The target is a glutaredoxin domain-containing protein from Selenomonas.

Target sequence: MKKLTMIVMQGCPYCAAAKRAVKELKAEQAVYAPLVVEELEDGSAAAQAYGKDYYYVPSIFIEGEKCFEAQPGQSDAVIKQAVARAFDRALRD

Starting nanobody, numbered sequentially rather than by an antibody scheme: QVQLVESGGALVQPGGSLRLSCAASGFTVSGKRSRWYRQAPGKEREWVAGMDSRMGYISYEDSVKGRFTISRDDARNTVYLQMNSLKPEDTAVYYCNVKYEDDYWGQGTQVTVSS

The predicted pose of the binder on its target:
Amino acid sequence: MKKLTMIVMQGCPYCAAAKRAVKELKAEQAVYAPLVVEELEDGSAAAQAYGKDYYYVPSIFIEGEKCFEAQPGQSDAVIKQAVARAFDRALRD
Amino acid sequence: QVQLVESGGALVQPGGSLRLSCAASGFTVSGKRSRWYRQAPGKEREWVAGMDSRMGYISYEDSVKGRFTISRDDARNTVYLQMNSLKPEDTAVYYCNVKYEDDYWGQGTQVTVSS
Repeated sequence: MKKLTMIVMQGCPYCAAAKRAVKELKAEQAVYAPLVVEELEDGSAAAQAYGKDYYYVPSIFIEGEKCFEAQPGQSDAVIKQAVARAFDRALRD
Repeated sequence: QVQLVESGGALVQPGGSLRLSCAASGFTVSGKRSRWYRQAPGKEREWVAGMDSRMGYISYEDSVKGRFTISRDDARNTVYLQMNSLKPEDTAVYYCNVKYEDDYWGQGTQVTVSS
């Protein structure tokens, strides 16, 4: 089971949608409940490790590899599907 | 060379107004994500306002909603923070941040709200 890192930003509605999706998916499927999602604030020292690997937030990394970066106009449903795909990938060892 | 320079900070009385400017050189701010932060003495830096015209949002921290407005003037290559109805708790150094390739920060401008 791999660790997920989600780069987020205060005031970003796409990030709010992703955080909500994490909670919903963990409540909906027991297999997701134990997944660890580390949230890093864009612009923080910790997020600098991902520096030029993303531009838009939220961006999701699994052990340093980007698997999702939000794009302009994406809906809550698209973002939730992306979070679910990241969860499924993190479960695959 | 890429640079952000904040200006417009001053000493003002409660209820007053200020407009902070964040002038960019070496790149254009149009289409880039822009944010304002502030740091009061002895406190951690906190987010105040942000805009991202590509992603389609402008947002504010709850305590400044309705009083502060973030905006951008592309012709002047400058991001602004209009601050109205200022309160003593707004006293801080204000920083702008613009994401281009990397995150760029200004040096800050001091706002002091005191009677």

All structures and outcomes here are computed predictions, not measurements, and real binding may differ.

## Variant 1: K32Y and R33W

Problem: In the binder's CDR1, K32 grazes target Y55, while R33 rests against target M9 and forms a salt bridge with target D42. True or false: K32Y with R33W is predicted to cost binding.

Solution: True, a great deal, so the starting design remains the parent, the best so far. No reliable pose emerges. Losing the salt bridge is a plausible cause, but either replacement could be responsible.

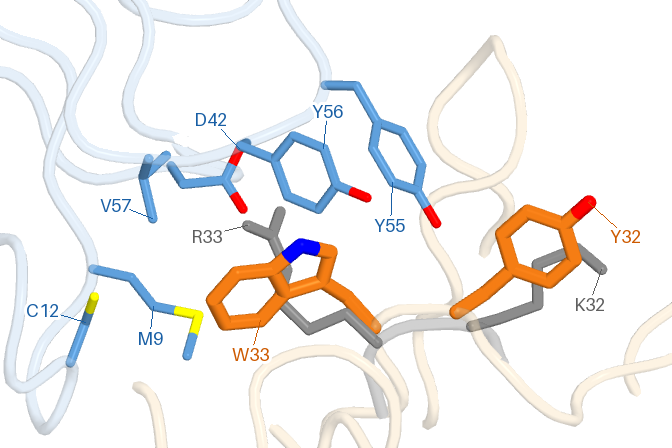
K32Y and R33W, with old side chains gray, new ones orange, and target residues, including M9, D42 and Y55, blue. The close-ups each come from a single predicted structure, whose polar contacts are dashed; the text follows the consensus of the predictions, so the two can differ.

## Variant 2: D52E

Problem: D52, in CDR2, has no consistent contact with the target. Is the D52E variant expected to bind worse?

Solution: Yes, far worse, and its placement is uncertain. The replacement keeps the charge and adds only a methylene group; the contacts do not explain the loss.

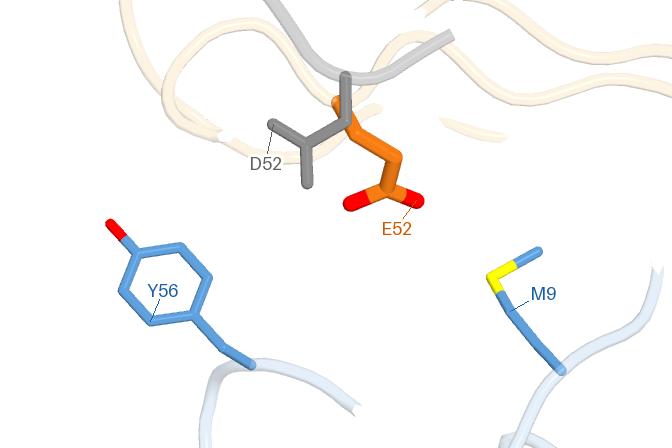
D52E beside target M9 and Y56.

## Variant 3: R33E and D52T

Problem: Binder R33 contacts target M9 and D42, while binder D52 has no steady partner. Which is predicted to bind more tightly, the parent or the variant with R33E and D52T?

Solution: The parent, by a wide margin. The variant has no dependable pose. Glutamate may repel target D42, though D52T could also contribute.

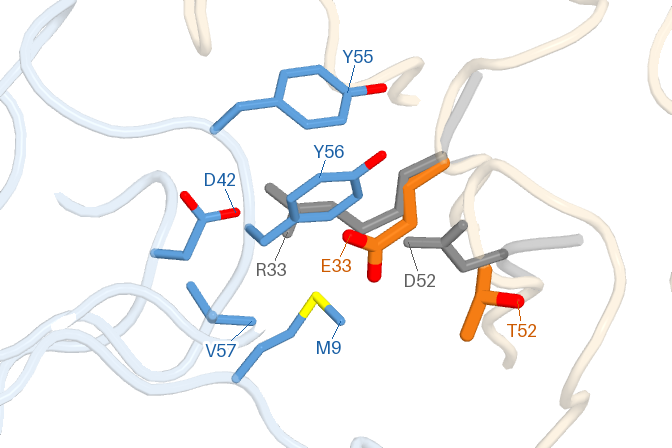
R33E and D52T overlaid on the parent's pose, near target M9, D42 and Y56.

## Variant 4: R35G and D52E

Problem: R35, in CDR1, also touches target M9 and pairs with target D42; binder D52 makes no lasting contact. How would you describe the predicted impact of R35G with D52E?

Solution: Strongly negative, most likely, with no clear binding arrangement. Glycine cannot form the salt bridge, but D52E alone already does badly, so the cost of R35G is unknown.

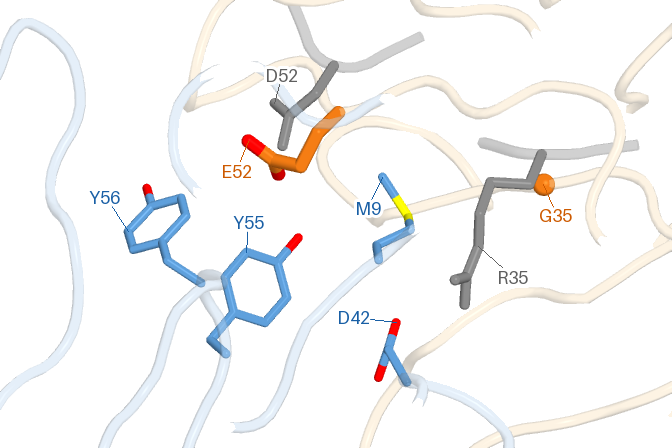
R35G and D52E with target M9, D42, Y55 and Y56.

## Variant 5: R54E

Problem: R54, in CDR2, lies against target Y56. Assess whether R54E is likely to gain or lose predicted affinity.

Solution: Likely neither; modelled affinity holds, and the parent is kept. Glutamate preserves the packing and adds a hydrogen bond to target Y56, suggesting that positive charge is dispensable here.

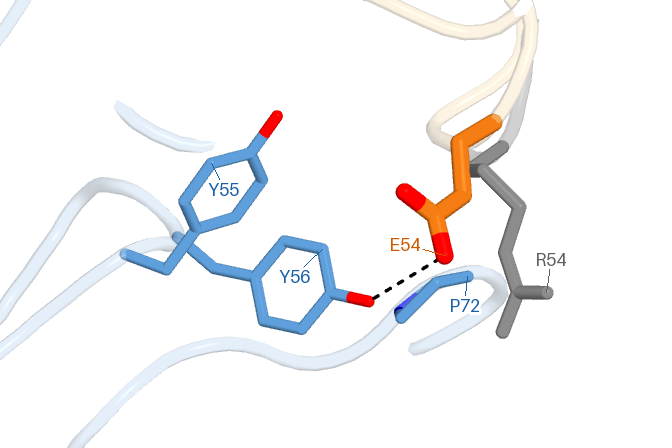
R54E near target Y55, Y56 and P72.

## Variant 6: R54W

Problem: R54W places an aromatic side chain at that same contact with target Y56. True or false: the binder is expected to lose some binding.

Solution: True, and the predicted loss is large. The binder cannot be placed with confidence. Perhaps this position accommodates flexible, polar arginine or glutamate more easily than a bulky, rigid indole.

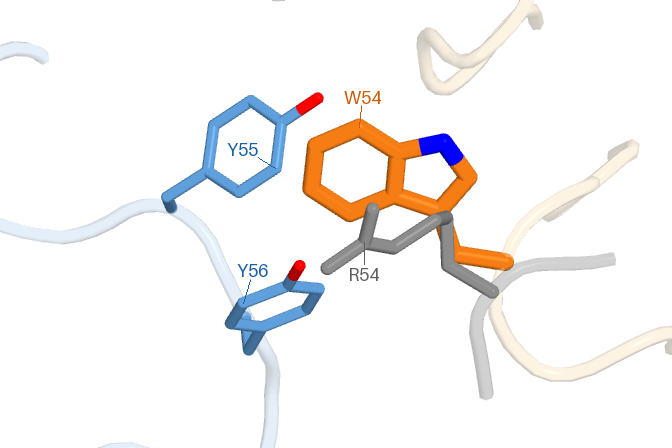
R54W beside target Y55 and Y56.

## Variant 7: S59G

Problem: S59, in CDR2, sits against target G11 and hydrogen-bonds to its backbone. Is the S59G variant predicted to bind worse?

Solution: No, about equally, and the parent stays. Glycine only brushes target G11, but binder R33 gains backbone hydrogen bonding with target Y55, and binder R35 settles against target D42. These gains may offset the lost bond.

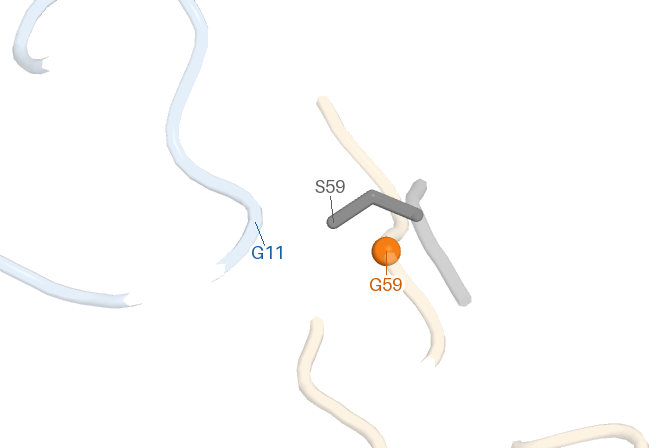
S59G next to target G11.

## Variant 8: K99I and Y100G

Problem: In CDR3, K99 leans on target Y55 and hydrogen-bonds to it through its own backbone, while Y100 skims the same tyrosine. Compare the variant carrying K99I and Y100G with the parent: which has tighter modelled binding?

Solution: The parent, by far. No trustworthy pose is found. Branched isoleucine might fit poorly, or glycine might loosen the loop; their effects cannot be separated.

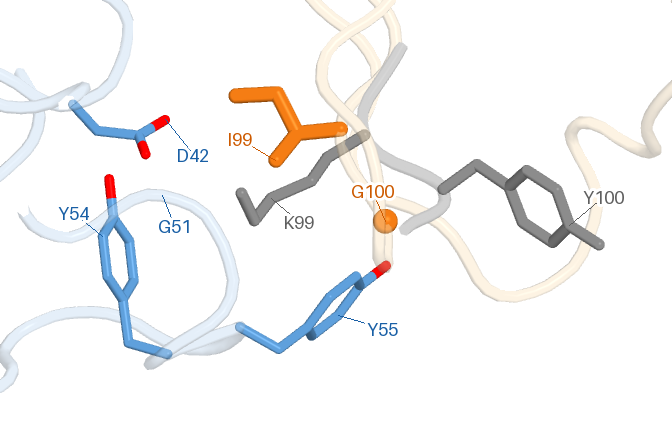
K99I and Y100G overlaid on the parent's pose, near target G51, Y54 and Y55.

## Variant 9: Y57D and S59L

Problem: Y57, in CDR2, covers target M9, C12, P13 and Y14, and binder S59 hydrogen-bonds to target G11. What impact would you expect from Y57D with S59L?

Solution: Most likely a large drop in predicted binding, with the pose unresolved. Aspartate is probably a poor substitute for a ring on this largely nonpolar patch, and leucine lacks serine's hydroxyl. Either could matter.

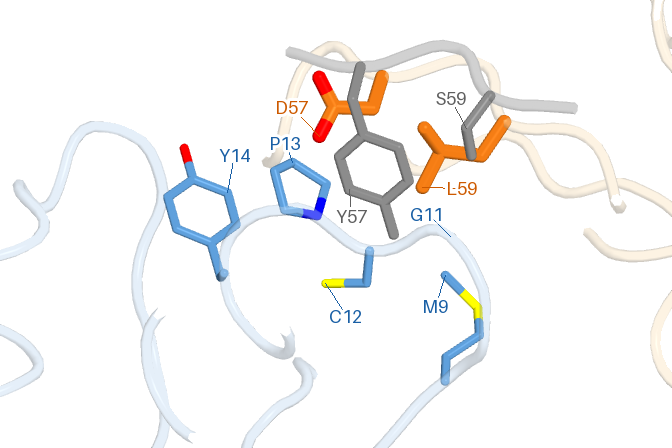
Y57D and S59L with target M9, G11, C12, P13 and Y14.

## Variant 10: R33N and S59H

Problem: Binder R33 engages target M9 and D42, and binder S59 meets target G11. Assess whether R33N with S59H is expected to raise or lower affinity.

Solution: It is expected to lower it sharply, leaving no credible pose. Asparagine lacks arginine's reach and charge, while histidine may crowd the target backbone, but neither replacement is isolated.

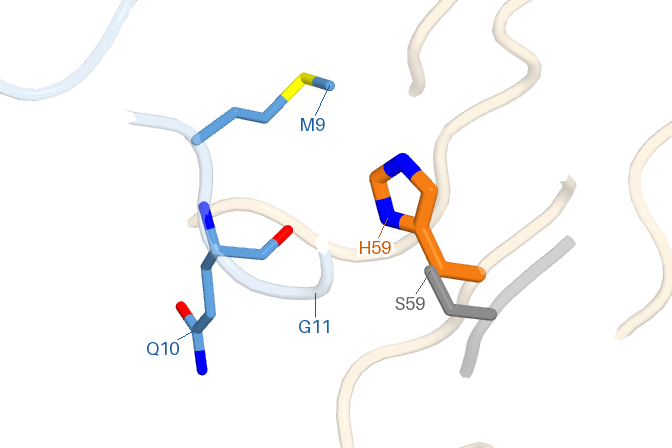
S59H near target M9, Q10 and G11.

## Variant 11: R33Q

Problem: R33Q puts a neutral, polar side chain where the binder's arginine meets target M9 and D42. True or false: this costs predicted binding.

Solution: True, the variant fares worse. Binder Q33 makes a hydrogen bond from its backbone to target Y55, but the packing and salt bridge are gone. This single replacement suggests that those arginine contacts matter.

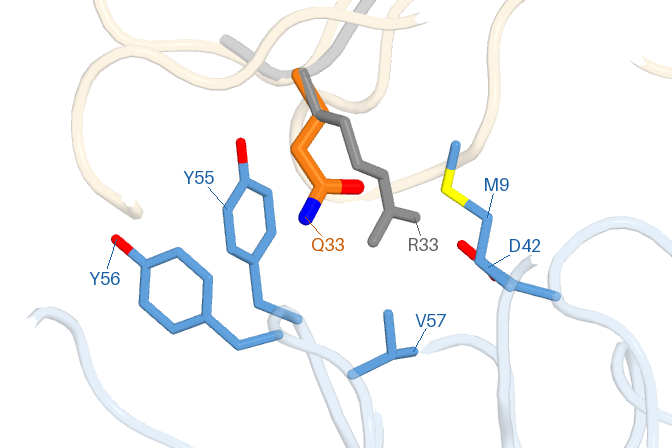
R33Q with target M9, D42 and Y55.

## Variant 12: Y57P and Y100S

Problem: Binder Y57 lies across target M9 and C12 to Y14, whereas binder Y100 hardly reaches target Y55. Is the variant with Y57P and Y100S expected to bind worse?

Solution: Yes, much worse, and no convincing complex is modelled. Proline removes the ring and constrains the backbone, a plausible cause, although Y100S may share responsibility.

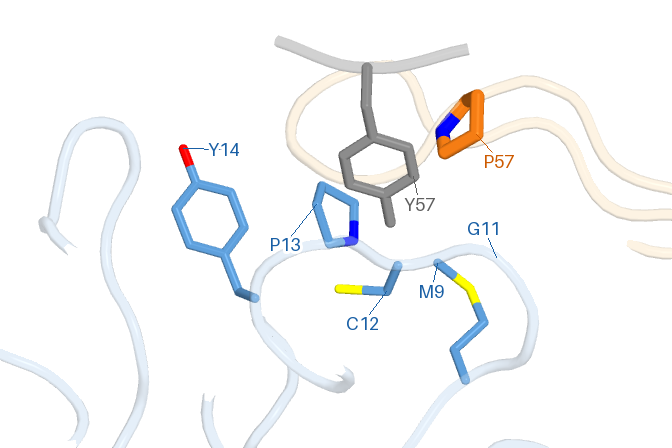
Y57P beside target M9, C12, P13 and Y14.

## Variant 13: D52E and D103N

Problem: Binder D52 lacks a steady contact, and D103, in CDR3, sits close to the likewise negative target D42. Which is predicted to bind more tightly, the variant with D52E and D103N or the parent?

Solution: The variant, which becomes the parent with both replacements carried forward. Binder N103 hydrogen-bonds to target D42 and rests on target G43, while binder E52 brushes target Y55 and Y56. Binder R33 adds a backbone hydrogen bond to target Y55, and binder K99 now meets target Y54.

Since D52E alone does badly, D103N makes the difference, probably by exchanging repulsion for a hydrogen bond. Whether D52E helps in this setting is unknown.

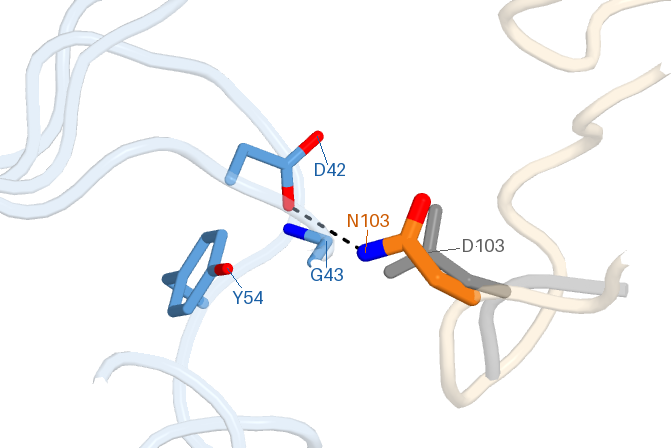
D103N with target D42, G43 and Y54.

## Variant 14: Y57P

Problem: In the new parent, Y57 still covers target M9, C12, P13 and Y14. How would you describe the predicted impact of Y57P alone?

Solution: Very negative, most likely, with no settled pose. Proline is sufficient for the loss, whether through missing aromatic packing or a distorted backbone.

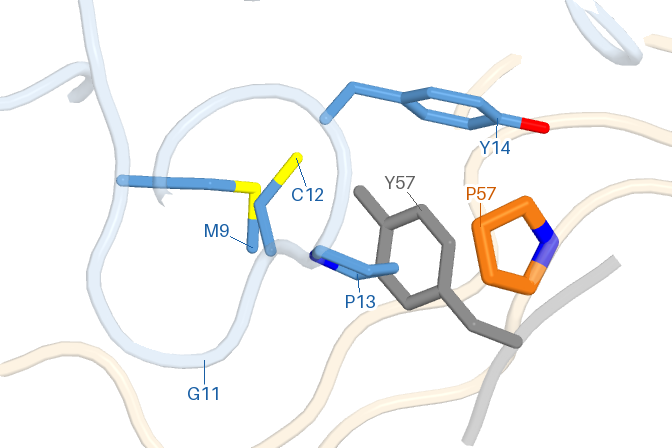
Y57P near target M9, C12, P13 and Y14.

## Variant 15: R33I and N103H

Problem: Binder R33 contacts target M9, D42 and Y55, and binder N103 contacts target D42 and G43. Assess whether R33I with N103H is likely to gain or lose modelled affinity.

Solution: Modelled affinity is likely to fall steeply. Binder H103 keeps the hydrogen bond to target D42, adds another to the backbone of target G43, and packs against both. Binder I33 loses the salt bridge and only grazes target M9 and Y55. The contacts point toward R33I without proving it responsible.

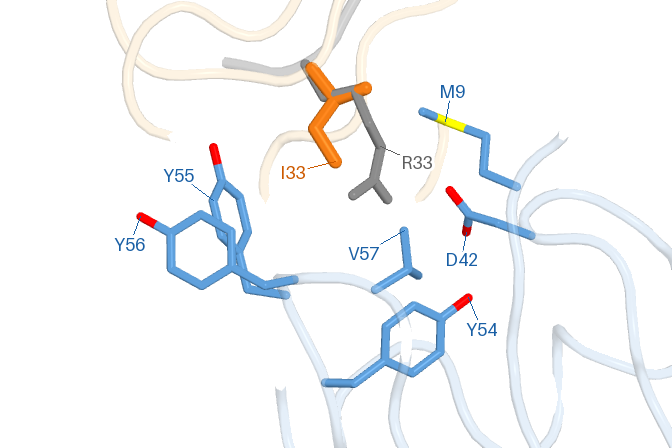
R33I with target M9, D42 and Y55.

## Variant 16: R35Y

Problem: Binder R35 touches target M9, forms salt bridges with target E41 and D42, and hydrogen-bonds to the latter's backbone. True or false: R35Y is predicted to weaken binding.

Solution: True, severely, and the pose becomes unreliable. A neutral ring presumably cannot replace arginine's positive charge beside these acidic residues.

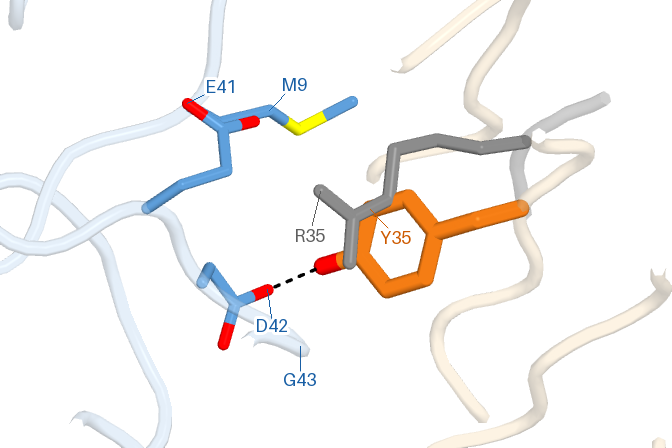
R35Y beside target M9, E41, D42 and G43.

## Variant 17: M55P and Y57F

Problem: M55, in CDR2, nestles among target Y14, Y56, A70, Q71 and P72, its backbone hydrogen-bonded to that Y14. Binder Y57 covers the patch around target P13. Is the variant with M55P and Y57F expected to bind worse?

Solution: Yes, far worse, with no well-defined placement. Proline lacks methionine's reach and backbone NH, while phenylalanine drops only a hydroxyl. M55P seems the likelier cause, but neither is tested alone.

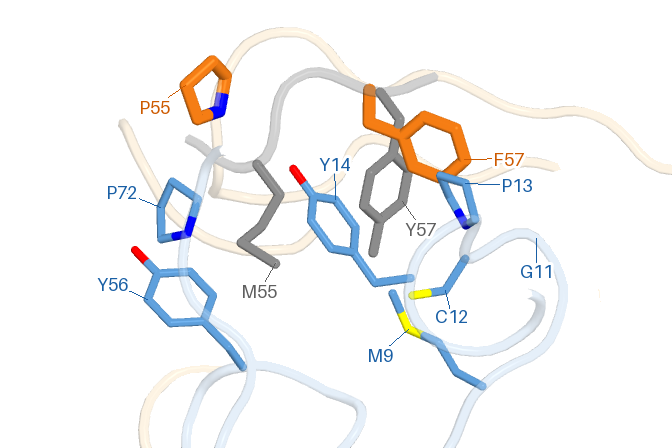
M55P and Y57F overlaid on the parent's pose, near target P13, Y14, Y56 and P72.

## Variant 18: E52W and M55V

Problem: Binder E52 lightly touches target Y55 and Y56, and binder M55 sits among target Y14, Y56 and A70 to P72. Compare the variant carrying E52W and M55V with the parent: which has tighter predicted binding?

Solution: The parent, by a large margin. The variant's pose is uncertain. Tryptophan may be too bulky, valine too short, or both.

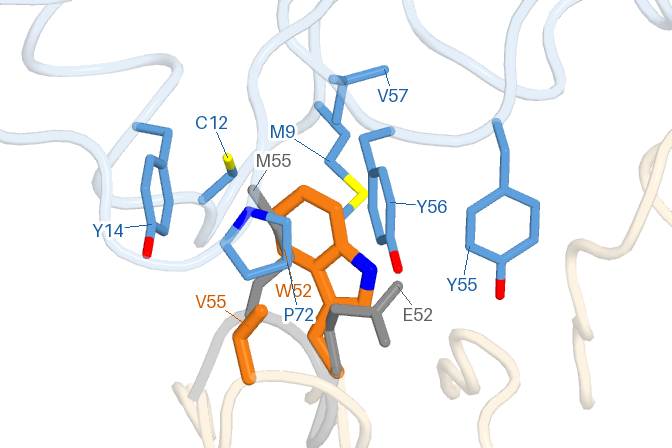
E52W and M55V with target Y14, Y55, Y56 and P72.

## Variant 19: G31N

Problem: G31, in CDR1, makes only glancing contact with target Y55. What impact on binding would you predict for G31N?

Solution: Positive, most likely: predicted binding improves, and G31N is kept. Asparagine still only grazes target Y55, but binder E52 now packs against that tyrosine. The benefit may be indirect, perhaps because replacing glycine steadies the loop.

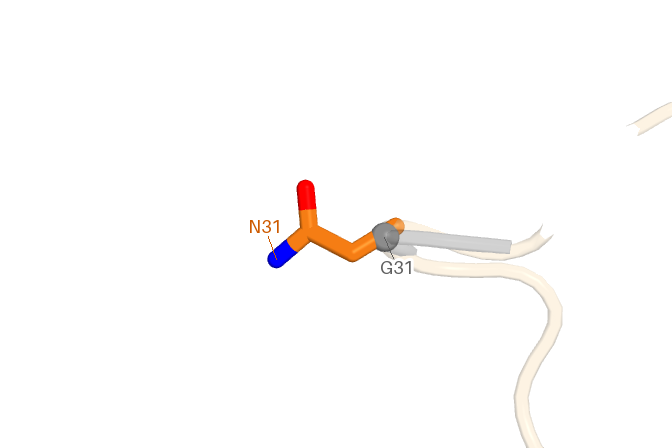
G31N, with no target residue close enough to be drawn.

## What this target wants from a binder

The best design carries G31N, D52E and D103N. It has a confidently modelled interface and is predicted to bind far better than the starting nanobody.

Final sequence: QVQLVESGGALVQPGGSLRLSCAASGFTVSNKRSRWYRQAPGKEREWVAGMESRMGYISYEDSVKGRFTISRDDARNTVYLQMNSLKPEDTAVYYCNVKYEDNYWGQGTQVTVSS

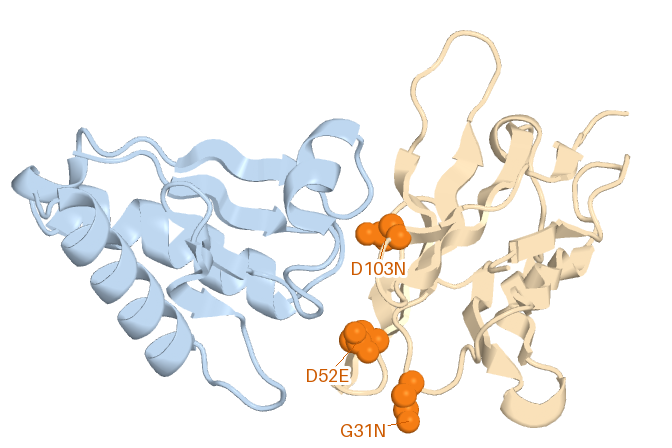
The final complex, with the target pale blue, the binder pale orange, and the side chains from G31N, D52E and D103N as orange spheres.

Around acidic target E41 and D42, the predictions favor arginines at binder positions 33 and 35, which supply salt bridges while also lying against target M9. Nearby, at binder position 103, they favor neutral, hydrogen-bonding asparagine over aspartate.

On the less polar surface, they favor the binder's aromatic Y57 over target M9 and C12 to Y14. They probably also favor its long, flexible M55 among target Y14, Y56 and A70 to P72, though that residue is never replaced alone. The binder's K99 and E52 pack against target Y55, with asparagine at binder position 31 perhaps helping indirectly. Framework W47 and W105 also touch the target, but their importance is untested.

Binder positions 54 and 59 allow some freedom, accepting glutamate and glycine respectively. The predictions argue against removing either CDR1 arginine, placing proline at binder position 57 or tryptophan at 54, and introducing D52E while binder D103 still faces target D42.